Engineer: A tyrosine on one of the target's helices has several nanobody residues gathered around it. The target is a YaiI/YqxD family protein from Sporolactobacillaceae.

Target sequence: MHRAQKNETVFKERRVLVDSDACPVKHEIAEMADSLGVQALFVASYLQYSERQEGNWVYVDPDREAADLYIANHVRSMDIVVTWDMGLAGLLTNREVIVITPSGYLIKDEDIPRVLYTRHIARKERAAGNRTKGPRAYTSADRERFCRVLYNLLSDKNGEGHRRESR

Starting nanobody, numbered sequentially rather than by an antibody scheme: QVQLQESGGGLVQAGGSLRLSCAASGSTSKIKEMGWYRQAPGKEREQVAGIIKSGITAYADSVKGRFTISRDNDTVYLQMNSLKPEDTAVYYCAAKVTPTNNFGSFYYYWGQGTQVTVSS

Co-folded model of the target and the binder:
Amino acid sequence: MHRAQKNETVFKERRVLVDSDACPVKHEIAEMADSLGVQALFVASYLQYSERQEGNWVYVDPDREAADLYIANHVRSMDIVVTWDMGLAGLLTNREVIVITPSGYLIKDEDIPRVLYTRHIARKERAAGNRTKGPRAYTSADRERFCRVLYNLLSDKNGEGHRRESR
Amino acid sequence: QVQLQESGGGLVQAGGSLRLSCAASGSTSKIKEMGWYRQAPGKEREQVAGIIKSGITAYADSVKGRFTISRDNDTVYLQMNSLKPEDTAVYYCAAKVTPTNNFGSFYYYWGQGTQVTVSS
């Protein structure tokens, strides 16, 4: 086919909601969303406000739970949530959303109990004065993996299931 | 309008390499994504690789590590290494234009397709 072939106008309901605190890939998310025609919403505290920020931003109180609650109250089925926060991932259980970390790992509903238990145990060990493993540095490999996974989640694959799932 | 011209297909033995090229011409300033799709007989068309204007790329799992997409201006390339008989298909270049004021709307422009055949 040498000529243009238009698809019907399809508004994909899949959005990206970003827990912007400590997110190292905001620029990449914004670029992918613009290029692929997808909405991206960046949730941040008012302490992070900047007149020069690009993209669609929502500012919440600086309380650490305010961003989590905003995201949990505004997600829709099929949304993608970008966050490091496994407590937020727990709030999203059974909401038919995809949770991805800024390092490119998907957190599935069936993983949530184990993830929350591991988090709980680590908190108890620190409260008892015991050391737990700290976070690793964010690498270029982490960034590349995130971009590849997110791009794949947002891509129009032709013959993708929702056009063929006519029920 | 946008026209896409593929080249570089052909017959190659398993384990071999090919490099596909796709040159875009016409009203190319609105292109935000270019990529490669393939369709084998009796199968649905599938995305192989994509690249957006900033240079971020994505690959199908079946080709990851073997294929590399790259772009130079309005020309996109697909380097295909370690080819397998399962890679046999017609490969299509595609360009996606997304209108600025209408989220979710897009146009695809397609090339004519180039045959890639990998013999065992």

What surrounds that tyrosine?

Analyst: Target Y151 hydrogen-bonds to the binder's E33 and I51 backbone, and lies against its I52, I56 and A58. These structures and every change in binding are computed, not measured. Each variant is compared with the parent, the best design so far.

Engineer: Take that CDR2 backbone bond to target Y151. If we introduce I51N, should we expect an improvement?

Analyst: No, expect a steep decline, with no reliable pose. Asparagine has the same backbone, so perhaps isoleucine's side chain holds the loop in shape.

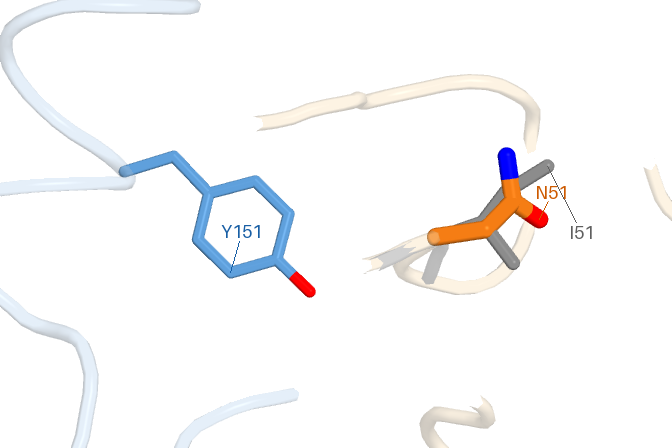
I51N on the parent's pose near target Y151, with the old side chain gray, the new one orange and the target blue. Each close-up shows one of several predicted models, with close polar atoms joined by dashes; the text counts only contacts that most of the models share.

Engineer: In CDR3, T98 grazes target S35 and G37, N102 has no steady partner, and F103 rests on target F11. Should I prioritize T98V/N102G/F103S?

Analyst: Yes, predicted binding rises, making this the parent. V98 settles against target G37, G102 and S103 skim target Q39, and binder N101 reaches target D34. Valine may suit that glycine's exposed backbone, though no mutation is isolated.

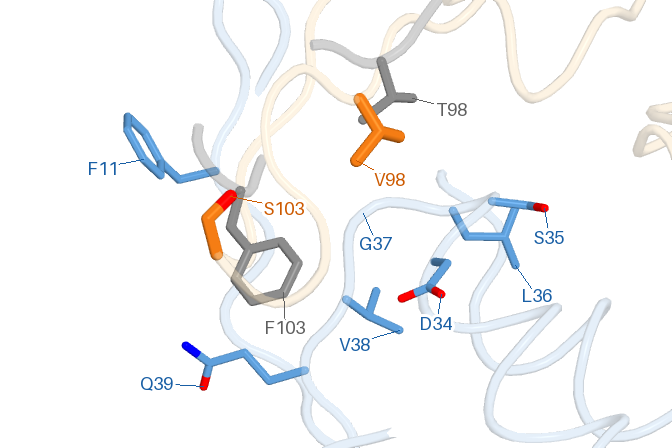
T98V and F103S with target F11 and D34 through Q39.

Engineer: E33 touches target L36 and bonds to Y151, A58 meets target Y151 and N152, and Y108 contacts target E8, V10 and D156. What would you expect from E33I/A58F/Y108R?

Analyst: Much weaker binding, probably, and no dependable pose. The side chains that hydrogen-bond to target Y151 and D156 are both replaced, so either could matter.

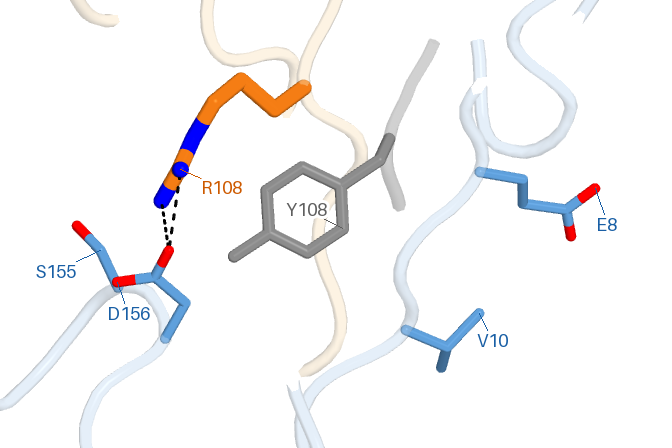
Y108R with target E8, V10, S155 and D156.

Engineer: Assume A58F alone, beside target Y151 and N152. Is binding predicted to drop?

Analyst: Yes, sharply. F58 meets target M32 and Y151 in a shifted pose, and the binder loses its bonds to the Y151 side chain from I51 and to the target's D156 and K157 backbone. In this parent, the ring seems to displace the binder.

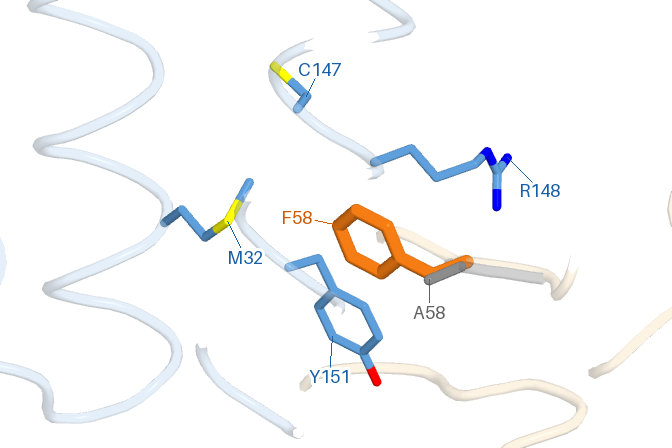
A58F with target M32, C147, R148 and Y151, the parent overlaid on the new pose.

Engineer: Does E33I alone, at the contact with target L36 and Y151, do anything to binding?

Analyst: Yes, it is predicted to weaken it greatly, leaving the pose uncertain. Isoleucine cannot accept a hydrogen bond from the tyrosine's hydroxyl, a likely cause.

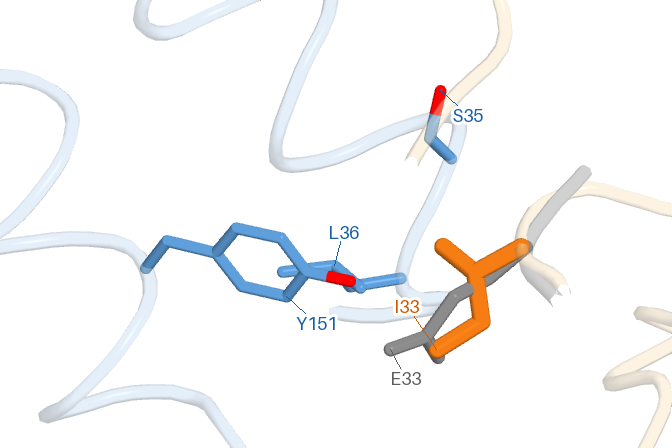
E33I on the parent's pose with target S35, L36 and Y151.

Engineer: Besides E33 at target Y151, G50 brushes that ring and G102 skims target D34 and Q39. With E33D/G50P/G102D, what happens?

Analyst: Predicted binding decreases heavily, and no clear pose emerges. Aspartate keeps the charge but may fall short of the tyrosine. Proline could also distort the strand, and D102 could repel target D34.

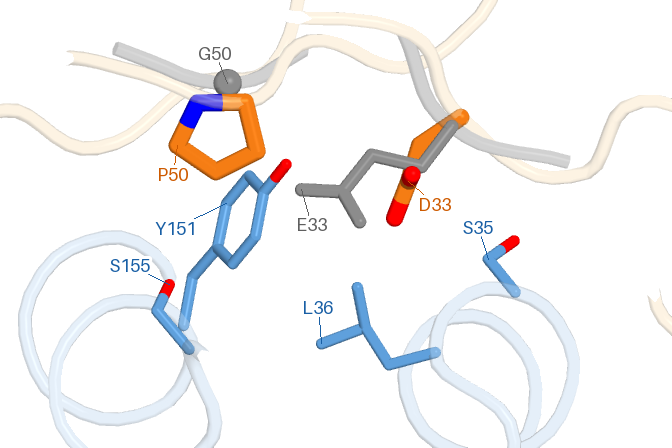
E33D and G50P on the parent's pose with target S35, L36, Y151 and S155.

Engineer: K32 lies against target S35, S54 grazes target E31, and S105 touches target F11. Should we expect K32R/S54D/S105G to improve things?

Analyst: No, expect a decline. R32 gains a salt bridge to target D34, but D54 puts a negative charge beside target E31, and G105 loses contact. Those costs may outweigh the bridge.

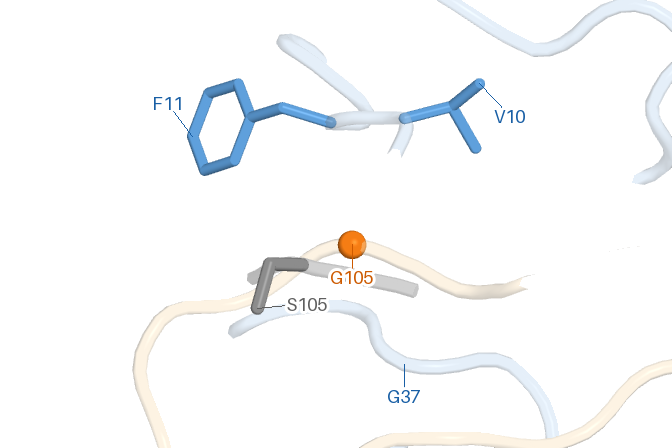
S105G with target V10, F11 and G37.

Engineer: A58 adjoins target Y151 and N152, N101 touches target D34, and S105 touches target F11. Should I prioritize A58F/N101K/S105E?

Analyst: Yes, predicted binding rises, and this becomes the parent. F58 keeps alanine's partners and extends to target S155 and K157. K101 forms a salt bridge with target D34, and E105 meets target T9. Since A58F alone fares badly, its companions may steady a pose that accommodates the ring.

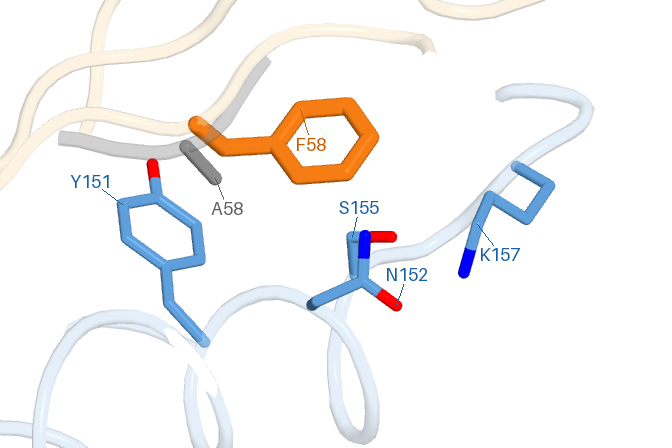
A58F with target Y151, N152, S155 and K157.

Engineer: E33 still bonds to target Y151, V98 covers target G37, and the S103 backbone bonds to target Q39. What would you expect from E33K/V98I/S103F?

Analyst: Far weaker binding, likely, with no settled pose. Lysine cannot replace glutamate as an acceptor, though added bulk in CDR3 may contribute.

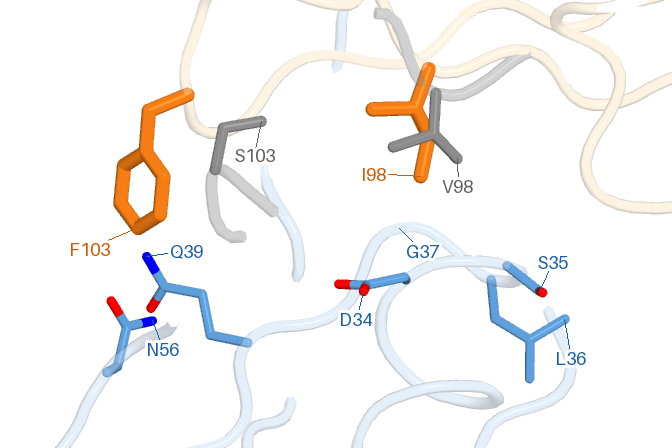
S103F and V98I on the parent's pose with target D34 through G37, Q39 and N56.

Engineer: F58 spans target Y151, N152, S155 and K157, K96 bonds to the target's L36 backbone, and F106 lies on target G37 and G161. Assume F58A/K96E/F106S. Is binding predicted to drop?

Analyst: Yes, a long way, and the pose is unresolved. Two rings disappear, and glutamate cannot donate to a backbone carbonyl as lysine can. Their shares of the loss are unknown.

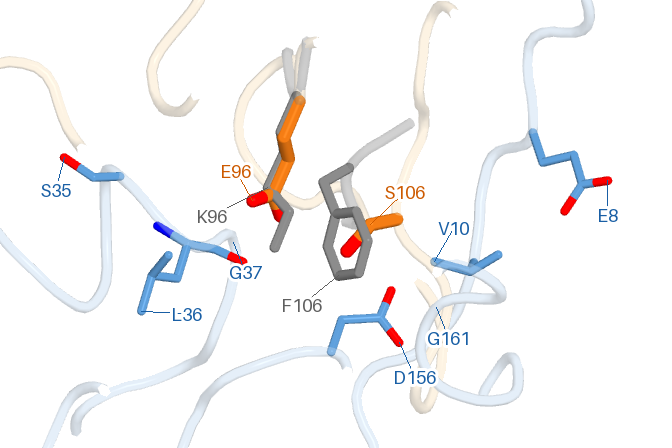
F106S and K96E on the parent's pose with target L36, G37, D156 and G161, among others.

Engineer: G50 brushes target Y151, S103 bonds to target Q39, and Y109 skims target Q5 through N7. Does G50N/S103H/Y109Q do anything?

Analyst: Yes, it greatly weakens predicted binding. H103 and Q109 have no steady partners, and the pose shifts, pulling binder Y37 off target D156, N158 and G159. N50 still only grazes the tyrosine, so the contacts leave the cause unclear.

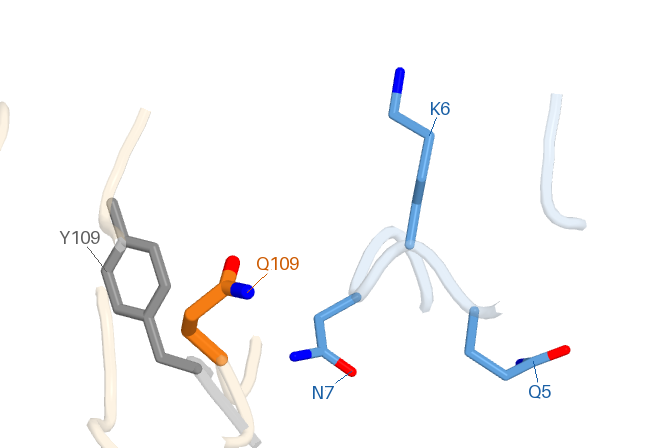
Y109Q with target Q5, K6 and N7.

Engineer: I52 nestles among target M32, S35 and Y151, G104 passes lightly over target V10 through K12 and G37 through Q39, and Y107 touches target E8. What happens with I52L/G104R/Y107K?

Analyst: Predicted binding decreases steeply, without a trustworthy pose. Arginine may not fit where glycine passes, or leucine's different branching may spoil the fit against the helices.

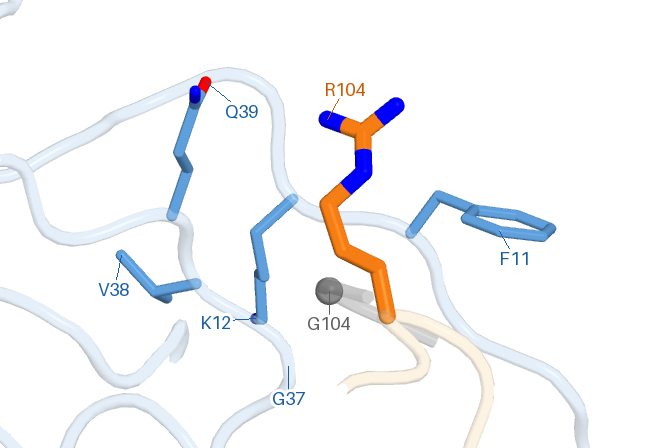
G104R with target F11, K12 and G37 through Q39.

Engineer: E33 holds target Y151, I56 touches target M32, C147 and Y151, and F106 covers target G37 and G161. Should we expect E33W/I56M/F106D to help?

Analyst: No, expect a large decline and no convincing pose. Tryptophan removes the acceptor and aspartate replaces a nonpolar ring with a charge, which could swamp any effect of M56.

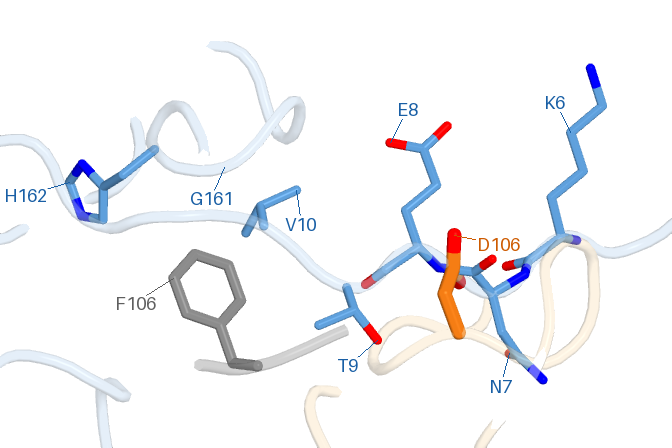
F106D on the parent's pose with target K6 through V10, G161 and H162.

Engineer: V97 has no steady contact with the target. Should I prioritize V97I?

Analyst: Yes, predicted binding rises, so it joins the parent. I97 makes no steady contact either, but the backbones of binder G102, S103 and G104 gain bonds to target Q39, R164 and H162, respectively, while binder E44 loses one to target N158. The larger side chain may position CDR3 from within.

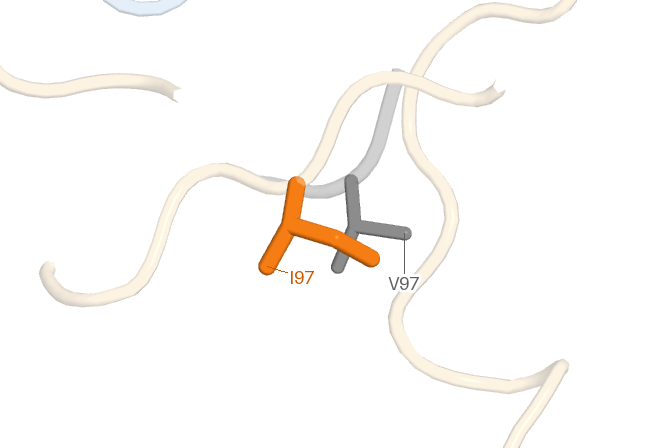
V97I, with no target residue close enough to draw.

Engineer: E33, I52 and I56 all touch target Y151, and both isoleucines touch target M32. What would you expect from E33I/I52L/I56L?

Analyst: Much weaker binding, probably, with no credible pose. E33I is damaging alone in an earlier parent, so this says little about the leucines.

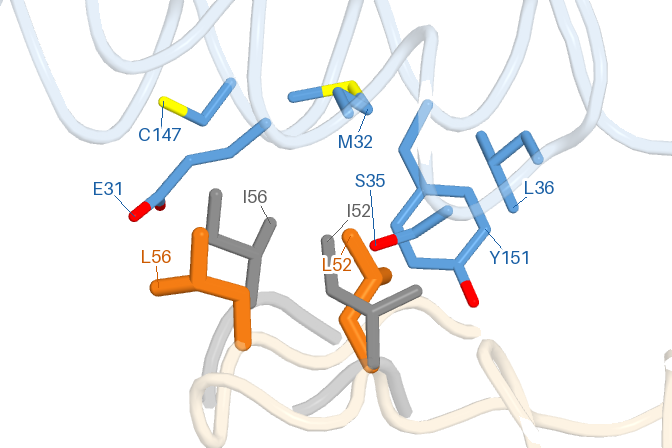
I56L and I52L on the parent's pose with target E31, M32, S35, L36, C147 and Y151.

Engineer: E33 and I52 keep those contacts, and F106 now lies against target G37, D156, G161 and H162. Assume E33V/I52L/F106Y. Is binding predicted to drop?

Analyst: Yes, severely, and the binder cannot be placed reliably. Valine also lacks an acceptor for target Y151, which could explain it regardless of the subtler swaps.

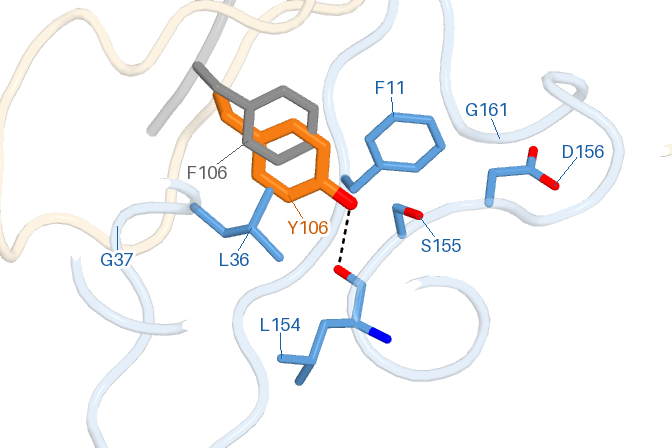
F106Y with target F11, L36, G37, L154 through D156 and G161.

Engineer: K32 touches target S35, the G104 backbone bonds to target H162, and Y108 bonds to target D156 while covering G159 and G161. Does K32L/G104I/Y108R change binding?

Analyst: Yes, it is predicted to weaken it greatly. In a shifted pose, L32 meets target L36, I104 bonds to target E13, and R108 contacts target T9, F11 and S155. Binder Y37 and R45 lose bonds to target D156 and N158. The new contacts apparently cannot replace the hold on that loop.

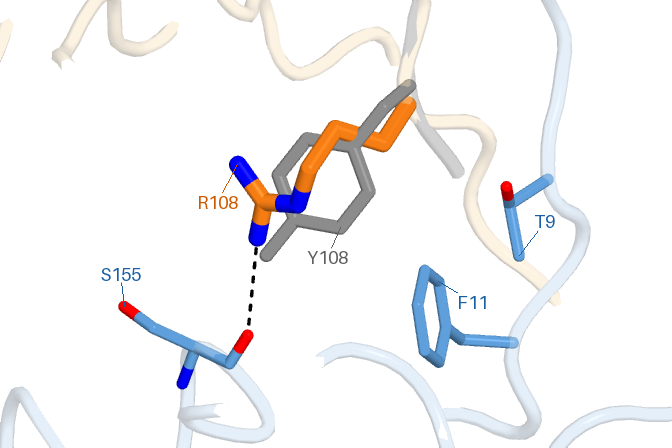
Y108R with target T9, F11 and S155, the parent overlaid on the new pose.

Engineer: Which design comes out best?

Analyst: The one carrying A58F/V97I/T98V/N101K/N102G/F103S/S105E. It is predicted to bind far better than the start, with a confidently modelled interface.

Final sequence: QVQLQESGGGLVQAGGSLRLSCAASGSTSKIKEMGWYRQAPGKEREQVAGIIKSGITFYADSVKGRFTISRDNDTVYLQMNSLKPEDTAVYYCAAKIVPTKGSGEFYYYWGQGTQVTVSS

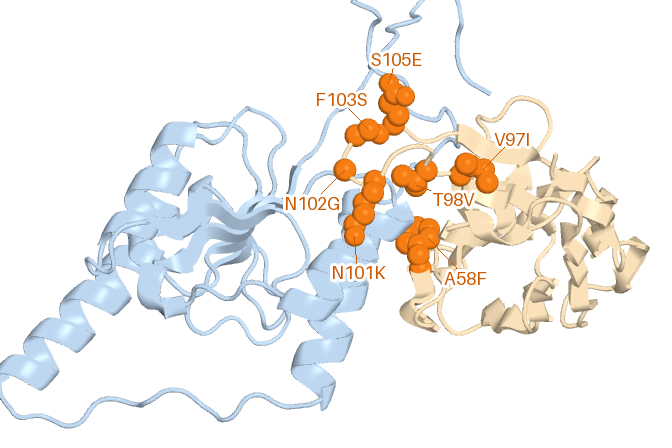
The final complex, target pale blue and binder pale orange, with side chains that differ from the start as orange spheres.

Engineer: So what does this target want from a binder?

Analyst: The predictions favor surrounding target Y151 with a long acceptor, E33, and nonpolar I52 and I56, which also cover target M32. I51 appears to support them. Every variant replacing E33 fares badly, although only E33I is isolated. F58 extends this patch, but is favored only alongside K101 and E105.

Along target D34 through G37, they favor lysines at binder positions 96 and 101 for hydrogen bonding and charge pairing, and a compact valine at 98. The target loop from D156 to R164 suits the binder's aromatic Y37, F106 and Y108, with hydrogen bonds from framework R45 and Q47. Small residues at 102 through 104 offer their backbone, probably helped by I97.

The predictions argue against losing E33 or making position 51 polar. More tentatively, since these come from combined mutations, avoid an acid facing target E31, bulk at binder positions 50, 103 and 104, and removing the rings at 106 and 108.